Target, a YkgJ family cysteine cluster protein from a Candidatus Bathyarchaeota archaeon: MEALRFEYPRGIRFRCLRCALCCMDAVSRERRILLLEAEARRISEATSLGIGEFALEVEDESPFRYLMRKEDGRCVFLRDNLCSIYEFRPIICRFYPFKLERISGRGLRFSYTEECPGIGRGPRLRRIYFEGLLNHLEENLMKAPGNDRSQI

Starting binder, a nanobody: QVQLVETGGGLVQAGGSLRLSCAASGRTSGIFLMAWFRQAPGTEREFVALIGLLGNTKYADSVKGRFVISRDNDKNMAYLQMNSLKSEDTAIYYCGAGGISFDADGNTVTSYAYWGQGTQVTVSS

Co-folded model of the target and the binder:
């Protein structure tokens, strides 16, 4: 079977520098941390918080069902420039600084925001890194509850 | 636009087997998930099986151990092998396909799903 069909920035280096940009609003953009239902449930179990304590329900953001709460533009789980739920990060946070887009005519493409100072630092990311991101997204989409007549 | 065409439905005796195929055509780039749903008369559409681009699968409890979903990414095909068929499996089977994209800050999210016209599976006792 052919390997996954997607494009990614070959030769790119990345390392998290703990700048916390992925957890807060910036001057020129809002940070929106959308959550799949399975992600919100996993965070709720891990923190013993009710989902409403850390997230708001959203509509028209399918397949995402919740939006992470912020206080003064900062994610409610941000403490001392560290994510207190790092092991349970939602896919939006796991992908940062990368994004996933459809390209005209062919497949999916990873690209990135240059706002992250970790881009260009650290080890070279190989294809398996991006495959890992897709696998995590795929697994979380498949944990969606029950029958959903309009969703895959 | 993506078009999905199901084939392989028909009449089969209980205990028998049937293989459904779903062909995707058109702008098939970015199809991430492929799925089978089914609907019997007087019921709501029911999830059957789901397969991701990486080969991860999920099944409804009612079909686990009897049905196998697979896909051929090069041909944009999904398959549903249905074994040990029961009368309760009688339904119209629909192929679905979809995906998602989003930017790094979460402000732009696009999800998409496409459905076929369905193929009838009838299991006689």
């Amino acid at each position: 079977m052919e390997a996954l069909r997607f494009e990614y920035p070959r030769g790119i280096r990345f390392r998290c520098l703990r700048c916390a940009l992925c957890c807060m609003d910036a001057v020129s953009r809002e940070r929106r941390i959308l959550l799949l239902e399975a992600e919100a449930r996993r965070i709720s179990e891990a923190t013993s918080l009710g989902i409403g304590e850390f997230a708001l329900e959203v509509e028209d953001e399918s397949p995402f069902r919740y939006l992470m709460r912020k206080e003064d533009g900062r994610c409610v789980f941000l403490r001392d420039n560290l994510c207190s739920i790092y092991e349970f990060r939602p896919i939006i946070c796991r992908f940062y600084p990368f994004k996933l887009e459809r390209i005209s005519g062919r497949g999916l493409r990873f690209s990135y925001t240059e706002e992250c100072p970790g881009i260009g630092r650290g080890p070279r990311l190989r294809r398996i890194y991006f495959e890992g991101l897709l696998n995590h997204l795929e697994e979380n989409l498949m944990k969606a509850p029950g029958n959903d007549r309009s969703q895959i | 636009q993506v078009q999905l065409v199901e084939t392989g439905g028909g009449l089969v005796q209980a205990g028998g087997s049937l293989r459904l195929s779903c062909a995707a055509s058109g702008r098939t780039s970015g199809i991430f998930l492929m799925a089978w749903f089914r609907q019997a008369p007087g019921t709501e559409r029911e999830f059957v099986a789901l397969i991701g681009l990486l080969g991860n699968t999920k099944y409804a409890d009612s079909v686990k151990g009897r049905f196998v979903i697979s896909r051929d990414n090069d041909k944009n095909m999904a398959y549903l092998q249905m074994n040990s068929l029961k009368s309760e499996d009688t339904a119209i089977y629909y192929c679905g396909a979809g995906g998602i994209s989003f930017d790094a800050d979460g402000n732009t999210v696009t999800s998409y799903a496409y459905w076929g016209q369905g193929t009838q599976v009838t299991v006689s006792s």

The target site includes a helical face (Leu134 to Met142), a strand around Leu100 and Arg102, loops near Arg32 and Phe64, and the terminal Ile152. Numbering is sequential along each chain, not by an antibody scheme. All structures and outcomes here are model predictions, not experimental findings. Each variant is compared with the parent sequence, the best design so far.

## Variant 1: L50Y

Binder Leu50, in CDR2, rests against target Met142. The L50Y variant is predicted to be far less able to bind. No dependable complex emerges; the larger, rigid ring may not fit beside the helix.

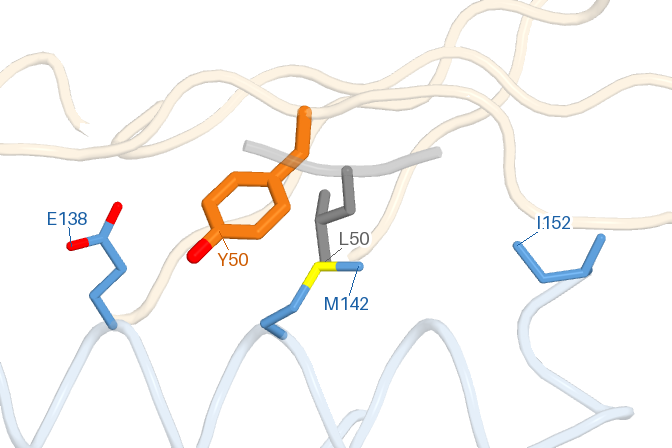
L50Y near target Glu138, Met142 and Ile152, with the old side chain gray, the new one orange and target residues blue. Here and below, any dashes link polar atoms that lie close in one sampled model; only those that persist from model to model count as bonds in the text.

## Variant 2: F102L and A104W

In CDR3, binder Phe102 contacts target Ile92 and Phe95 and pairs backbones with Leu100. Binder Ala104 touches target Thr113, and its backbone hydrogen-bonds to Arg31. With both replacements in place, the binder roughly matches the parent sequence in predicted binding.

Leu102 keeps the pairing and target Phe95 but loses Ile92. Trp104 gives up the Arg31 bond and spreads over target Pro97 to Lys99, Tyr112 and Thr113. Gains and losses may cancel.

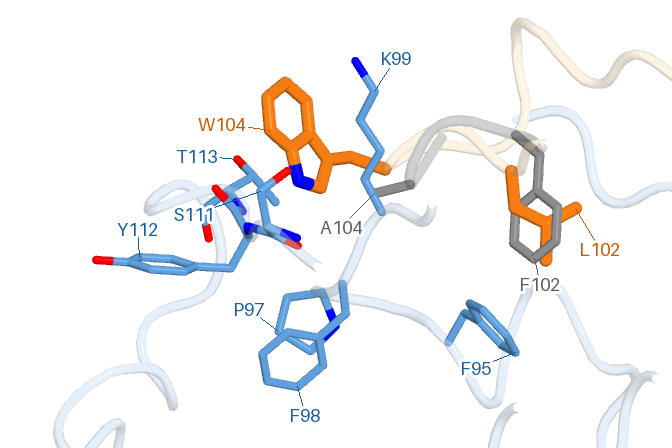
A104W and F102L with target Phe95, Pro97, Phe98, Lys99, Tyr112 and Thr113.

## Variant 3: L33G

Binder Leu33, in CDR1, lies against target Ile152. Applied to the parent sequence, L33G is computed to disfavor binding strongly, leaving no reliable pose. Glycine removes a hydrophobic contact and probably loosens the loop.

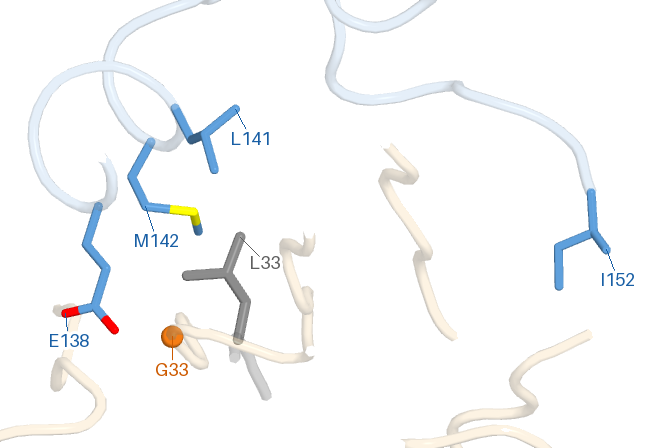
L33G beside target Glu138, Leu141, Met142 and Ile152.

## Variant 4: Y112H

Binder Tyr112, in CDR3, leans on target Arg102. In the model, Y112H seems inconsequential for binding. Histidine hydrogen-bonds to that arginine while binder Ser29 loses its bond to it, perhaps an even trade.

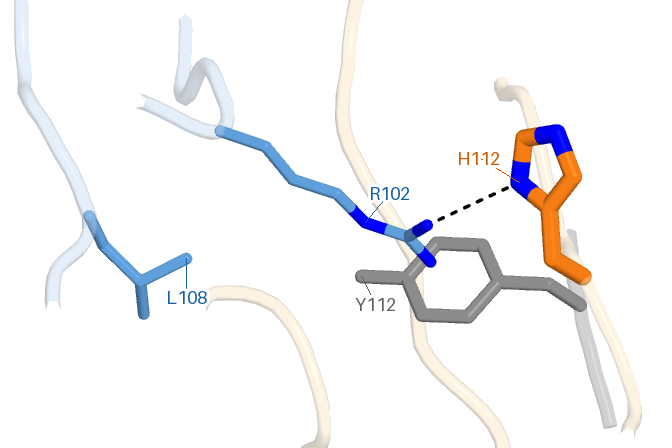
Y112H near target Arg102 and Leu108.

## Variant 5: N56H and F102T

Binder Asn56, in CDR2, hydrogen-bonds to target Asn135 and Glu138 and touches Met142; binder Phe102 meets target Ile92 and Phe95. The variant's predicted affinity comes out far behind the parent's, with no trustworthy complex. Histidine could disturb the polar bonds, and threonine offers little hydrophobic surface, so either may be responsible.

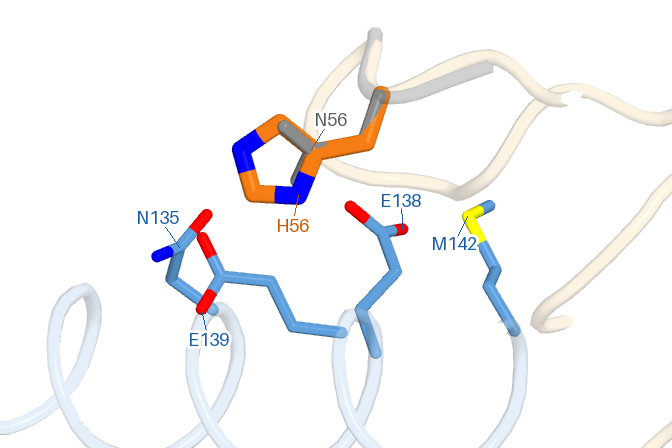
N56H, laid onto the earlier pose, with target Asn135, Glu138, Glu139 and Met142.

## Variant 6: G52N

Binder Gly52, in CDR2, only grazes target Glu138 and Met142. The G52N variant's computed affinity falls sharply, and no clear binding mode remains. There may be no room for a side chain so near the helix.

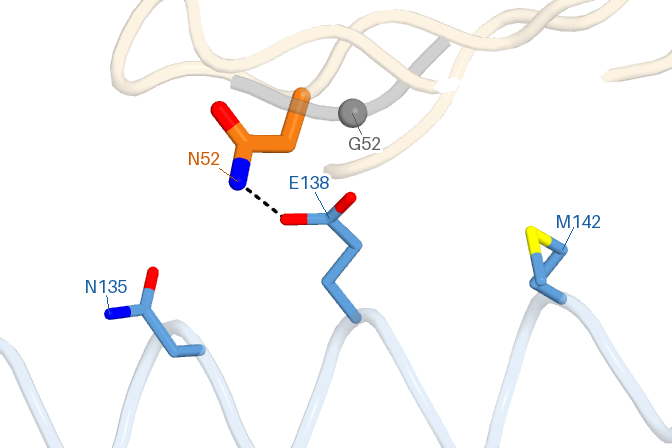
G52N facing target Asn135, Glu138 and Met142.

## Variant 7: G96E

Binder Gly96, at the base of CDR3, has marginal contact with target Ile152. The G96E variant is expected to bind about as well as the parent. Glutamate forms a salt bridge with target Arg149, but binder Leu33 loses target Ile152, possibly offsetting the gain.

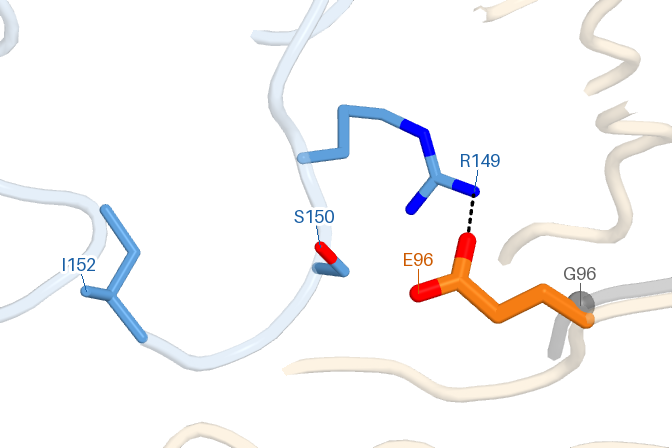
G96E with target Arg149, Ser150 and Ile152.

## Variant 8: F32Y and N56P

Binder Phe32, in CDR1, nestles among target Leu134, Leu137, Glu138 and Leu141, while binder Asn56 bonds to the same helix. With F32Y and N56P, the binder greatly underperforms the parent in the prediction, and its placement is unresolved. A hydroxyl among leucines could be costly, as could proline's loss of hydrogen-bond donors; the effects cannot be separated.

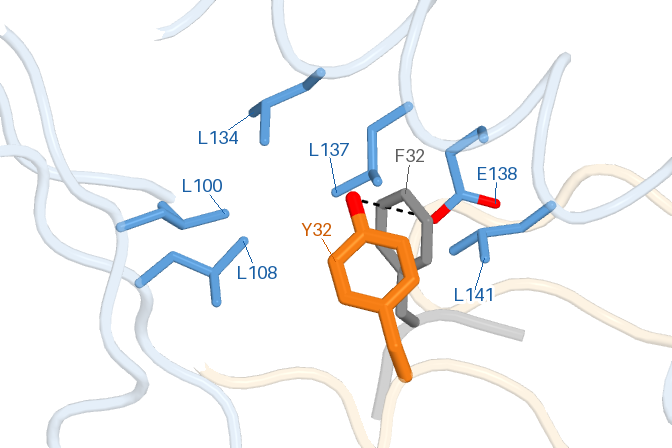
F32Y among target Leu100, Leu108, Leu134, Leu137, Glu138 and Leu141.

## Variant 9: S29N and G106P

Binder Ser29, in CDR1, lies along target Gly105 to Gly107, its backbone bonded to Arg102. The backbone of binder Gly106, in CDR3, bonds to target Arg32. Together, the replacements are predicted to disfavor binding heavily, yielding no credible complex. Proline may distort the turn, or asparagine may crowd the target loop.

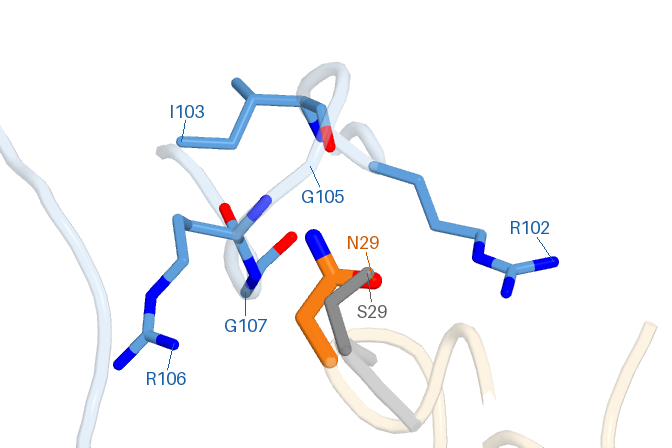
S29N, laid onto the earlier pose, beside target Arg102, Ile103 and Gly105 to Gly107.

## Variant 10: G98V and G99S

In CDR3, binder Gly98 just brushes target Ile152, and Gly99 has no lasting contact. In the model, this pair appears favorable to binding, and the variant becomes the parent sequence.

Val98 reaches target Pro63 and Ile152, while Ser99 makes no stable contact. Valine plausibly fills a hydrophobic gap, though replacing either glycine could also stiffen the loop.

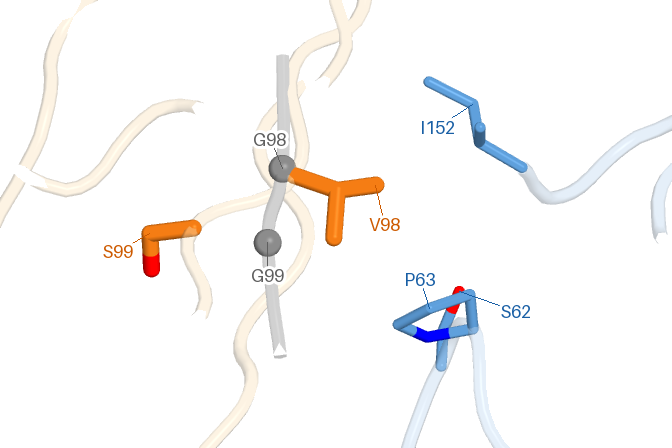
G98V and G99S near target Ser62, Pro63 and Ile152, with the old binder laid onto the new pose.

## Variant 11: V98L

Binder Val98 sits against target Pro63 and Ile152. The predicted affinity of V98L comes out ahead, so it is carried forward. Leucine keeps these partners, and binder Phe37 gains contact with target Gln151. The longer side chain probably fills the space better.

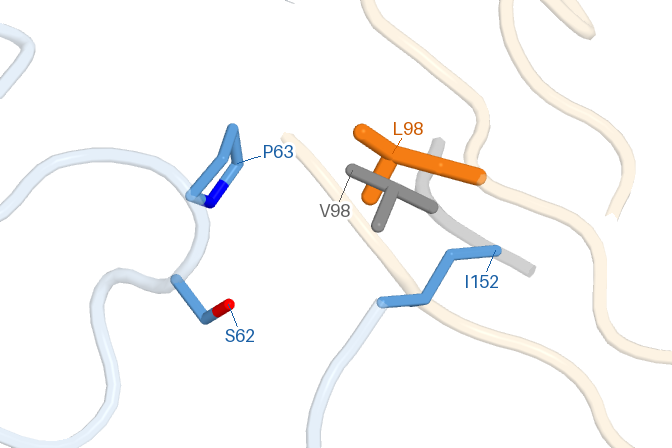
V98L with target Ser62, Pro63 and Ile152.

## Variant 12: G30S and S111D

Binder Gly30, in CDR1, skims target Arg102 and Leu108; binder Ser111, in CDR3, hydrogen-bonds to the backbone of target Ser62. The variant's modelled affinity decreases.

Ser30 gains a bond to target Arg102, but Asp111 trades its backbone partner for contact with target Pro63, an unpromising neighbor for a charge. Binder Leu33, Ala35 and Phe37 also lose contacts. Either replacement could contribute.

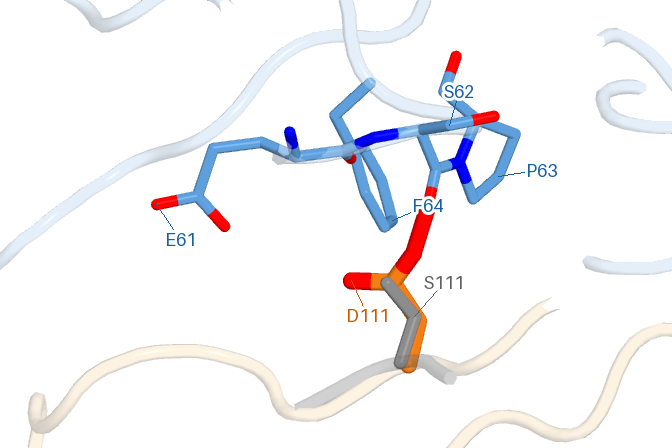
S111D beside target Glu61, Ser62, Pro63 and Phe64.

## Variant 13: A104W and V109N

Binder Ala104 now touches target Lys99 and bonds to it through the backbone. Binder Val109, in CDR3, contacts target Leu34, Phe64 and Ile92. The variant is predicted to be better able to bind and becomes the parent sequence.

Trp104 covers target Arg29, Tyr96, Lys99, Thr113 and Glu115, with a backbone bond to Arg31. Asn109 retains target Phe64 and hydrogen-bonds to Glu61 and the Glu61–Ser62 backbone. Broader coverage and new polar bonds may both help. A104W brought no net gain alongside F102L, and neither replacement is isolated here.

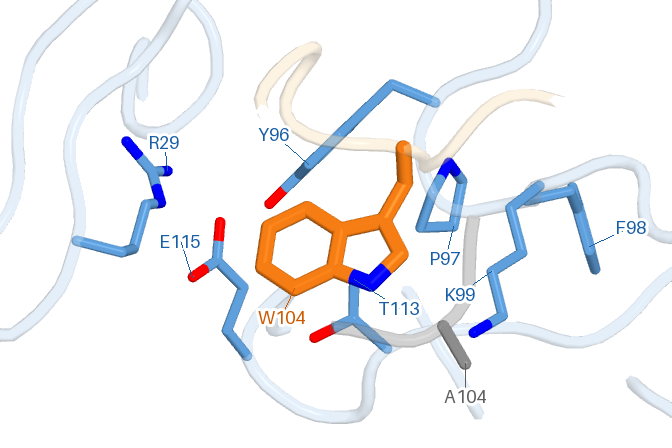
A104W with target Arg29, Tyr96 to Lys99, Thr113 and Glu115, the old binder laid onto the new pose.

## Variant 14: G106F

Binder Gly106 makes a backbone hydrogen bond to target Arg32. With G106F in place, the binder underperforms the parent in computed binding. Phenylalanine finds no steady partner, the bond disappears, and binder Trp104 loses target Arg29 and Glu115. The turn may depend on glycine's flexibility.

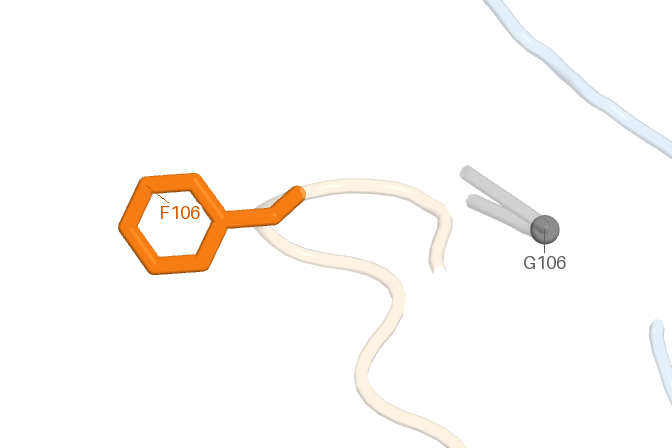
G106F, with the old binder laid onto the new pose and no target residue near enough to draw.

## Variant 15: L54H and F102L

Binder Leu54, in CDR2, touches target Leu4, Asn135 and Glu138. Binder Phe102 contacts target Phe64, Ile92, Phe95 and Leu100. Applied to the parent, the pair is predicted to disfavor binding strongly.

His54 adds hydrogen bonds to target Asn135 and Glu138, Leu102 again loses target Ile92, and binder Asn109 releases target Glu61. Burying a polar ring may cost more than its bonds return. F102L was tolerated earlier, but in another background, so the cause remains uncertain.

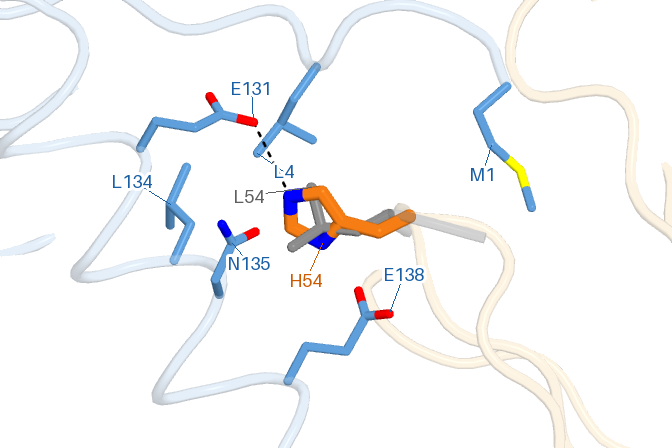
L54H among target Met1, Leu4, Glu131, Leu134, Asn135 and Glu138.

## Variant 16: G30S

Binder Gly30 lightly touches target Arg102, Gly107 and Leu108. On its own, G30S appears highly unfavorable to predicted binding. Serine contacts target Arg102 without a hydrogen bond, while binder Ser29 loses target Gly107 and binder Ser101 loses its bond to target Leu100. These modest changes hardly explain so large a drop, but both Ser30 variants fit a loop shape that prefers glycine.

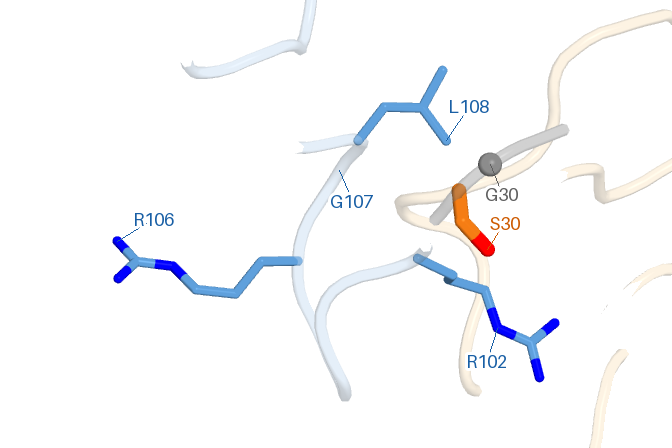
G30S near target Arg102, Arg106, Gly107 and Leu108.

## What the predictions favor

The best design is variant 13, carrying G98L, G99S, A104W and V109N, with predicted binding far above the starting binder's: QVQLVETGGGLVQAGGSLRLSCAASGRTSGIFLMAWFRQAPGTEREFVALIGLLGNTKYADSVKGRFVISRDNDKNMAYLQMNSLKSEDTAIYYCGALSISFDWDGNTNTSYAYWGQGTQVTVSS

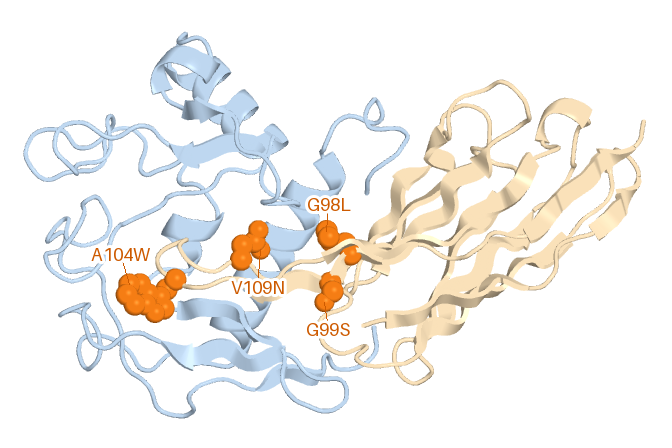
The final complex, with the target pale blue, the binder pale orange and side chains differing from the start as orange spheres.

The predictions favor hydrophobic binder side chains at the core: Phe32, Leu33, Leu50 and Leu54 along the target helix, Phe102 against target Ile92 and Phe95, and Leu98 between target Pro63 and Ile152. Only the last is a gain isolated by a single replacement. Around this core, binder Asn56 bonds to target Glu138, and the broad ring of Trp104 and the amide of Asn109 are favored as a pair, facing target Lys99 and Glu61 respectively.

The models also favor keeping binder glycines 30, 52 and 106, and avoiding tyrosine at 50 or glycine at 33. Added hydrogen bonds and salt bridges bring no assured gain when existing contacts are lost in exchange.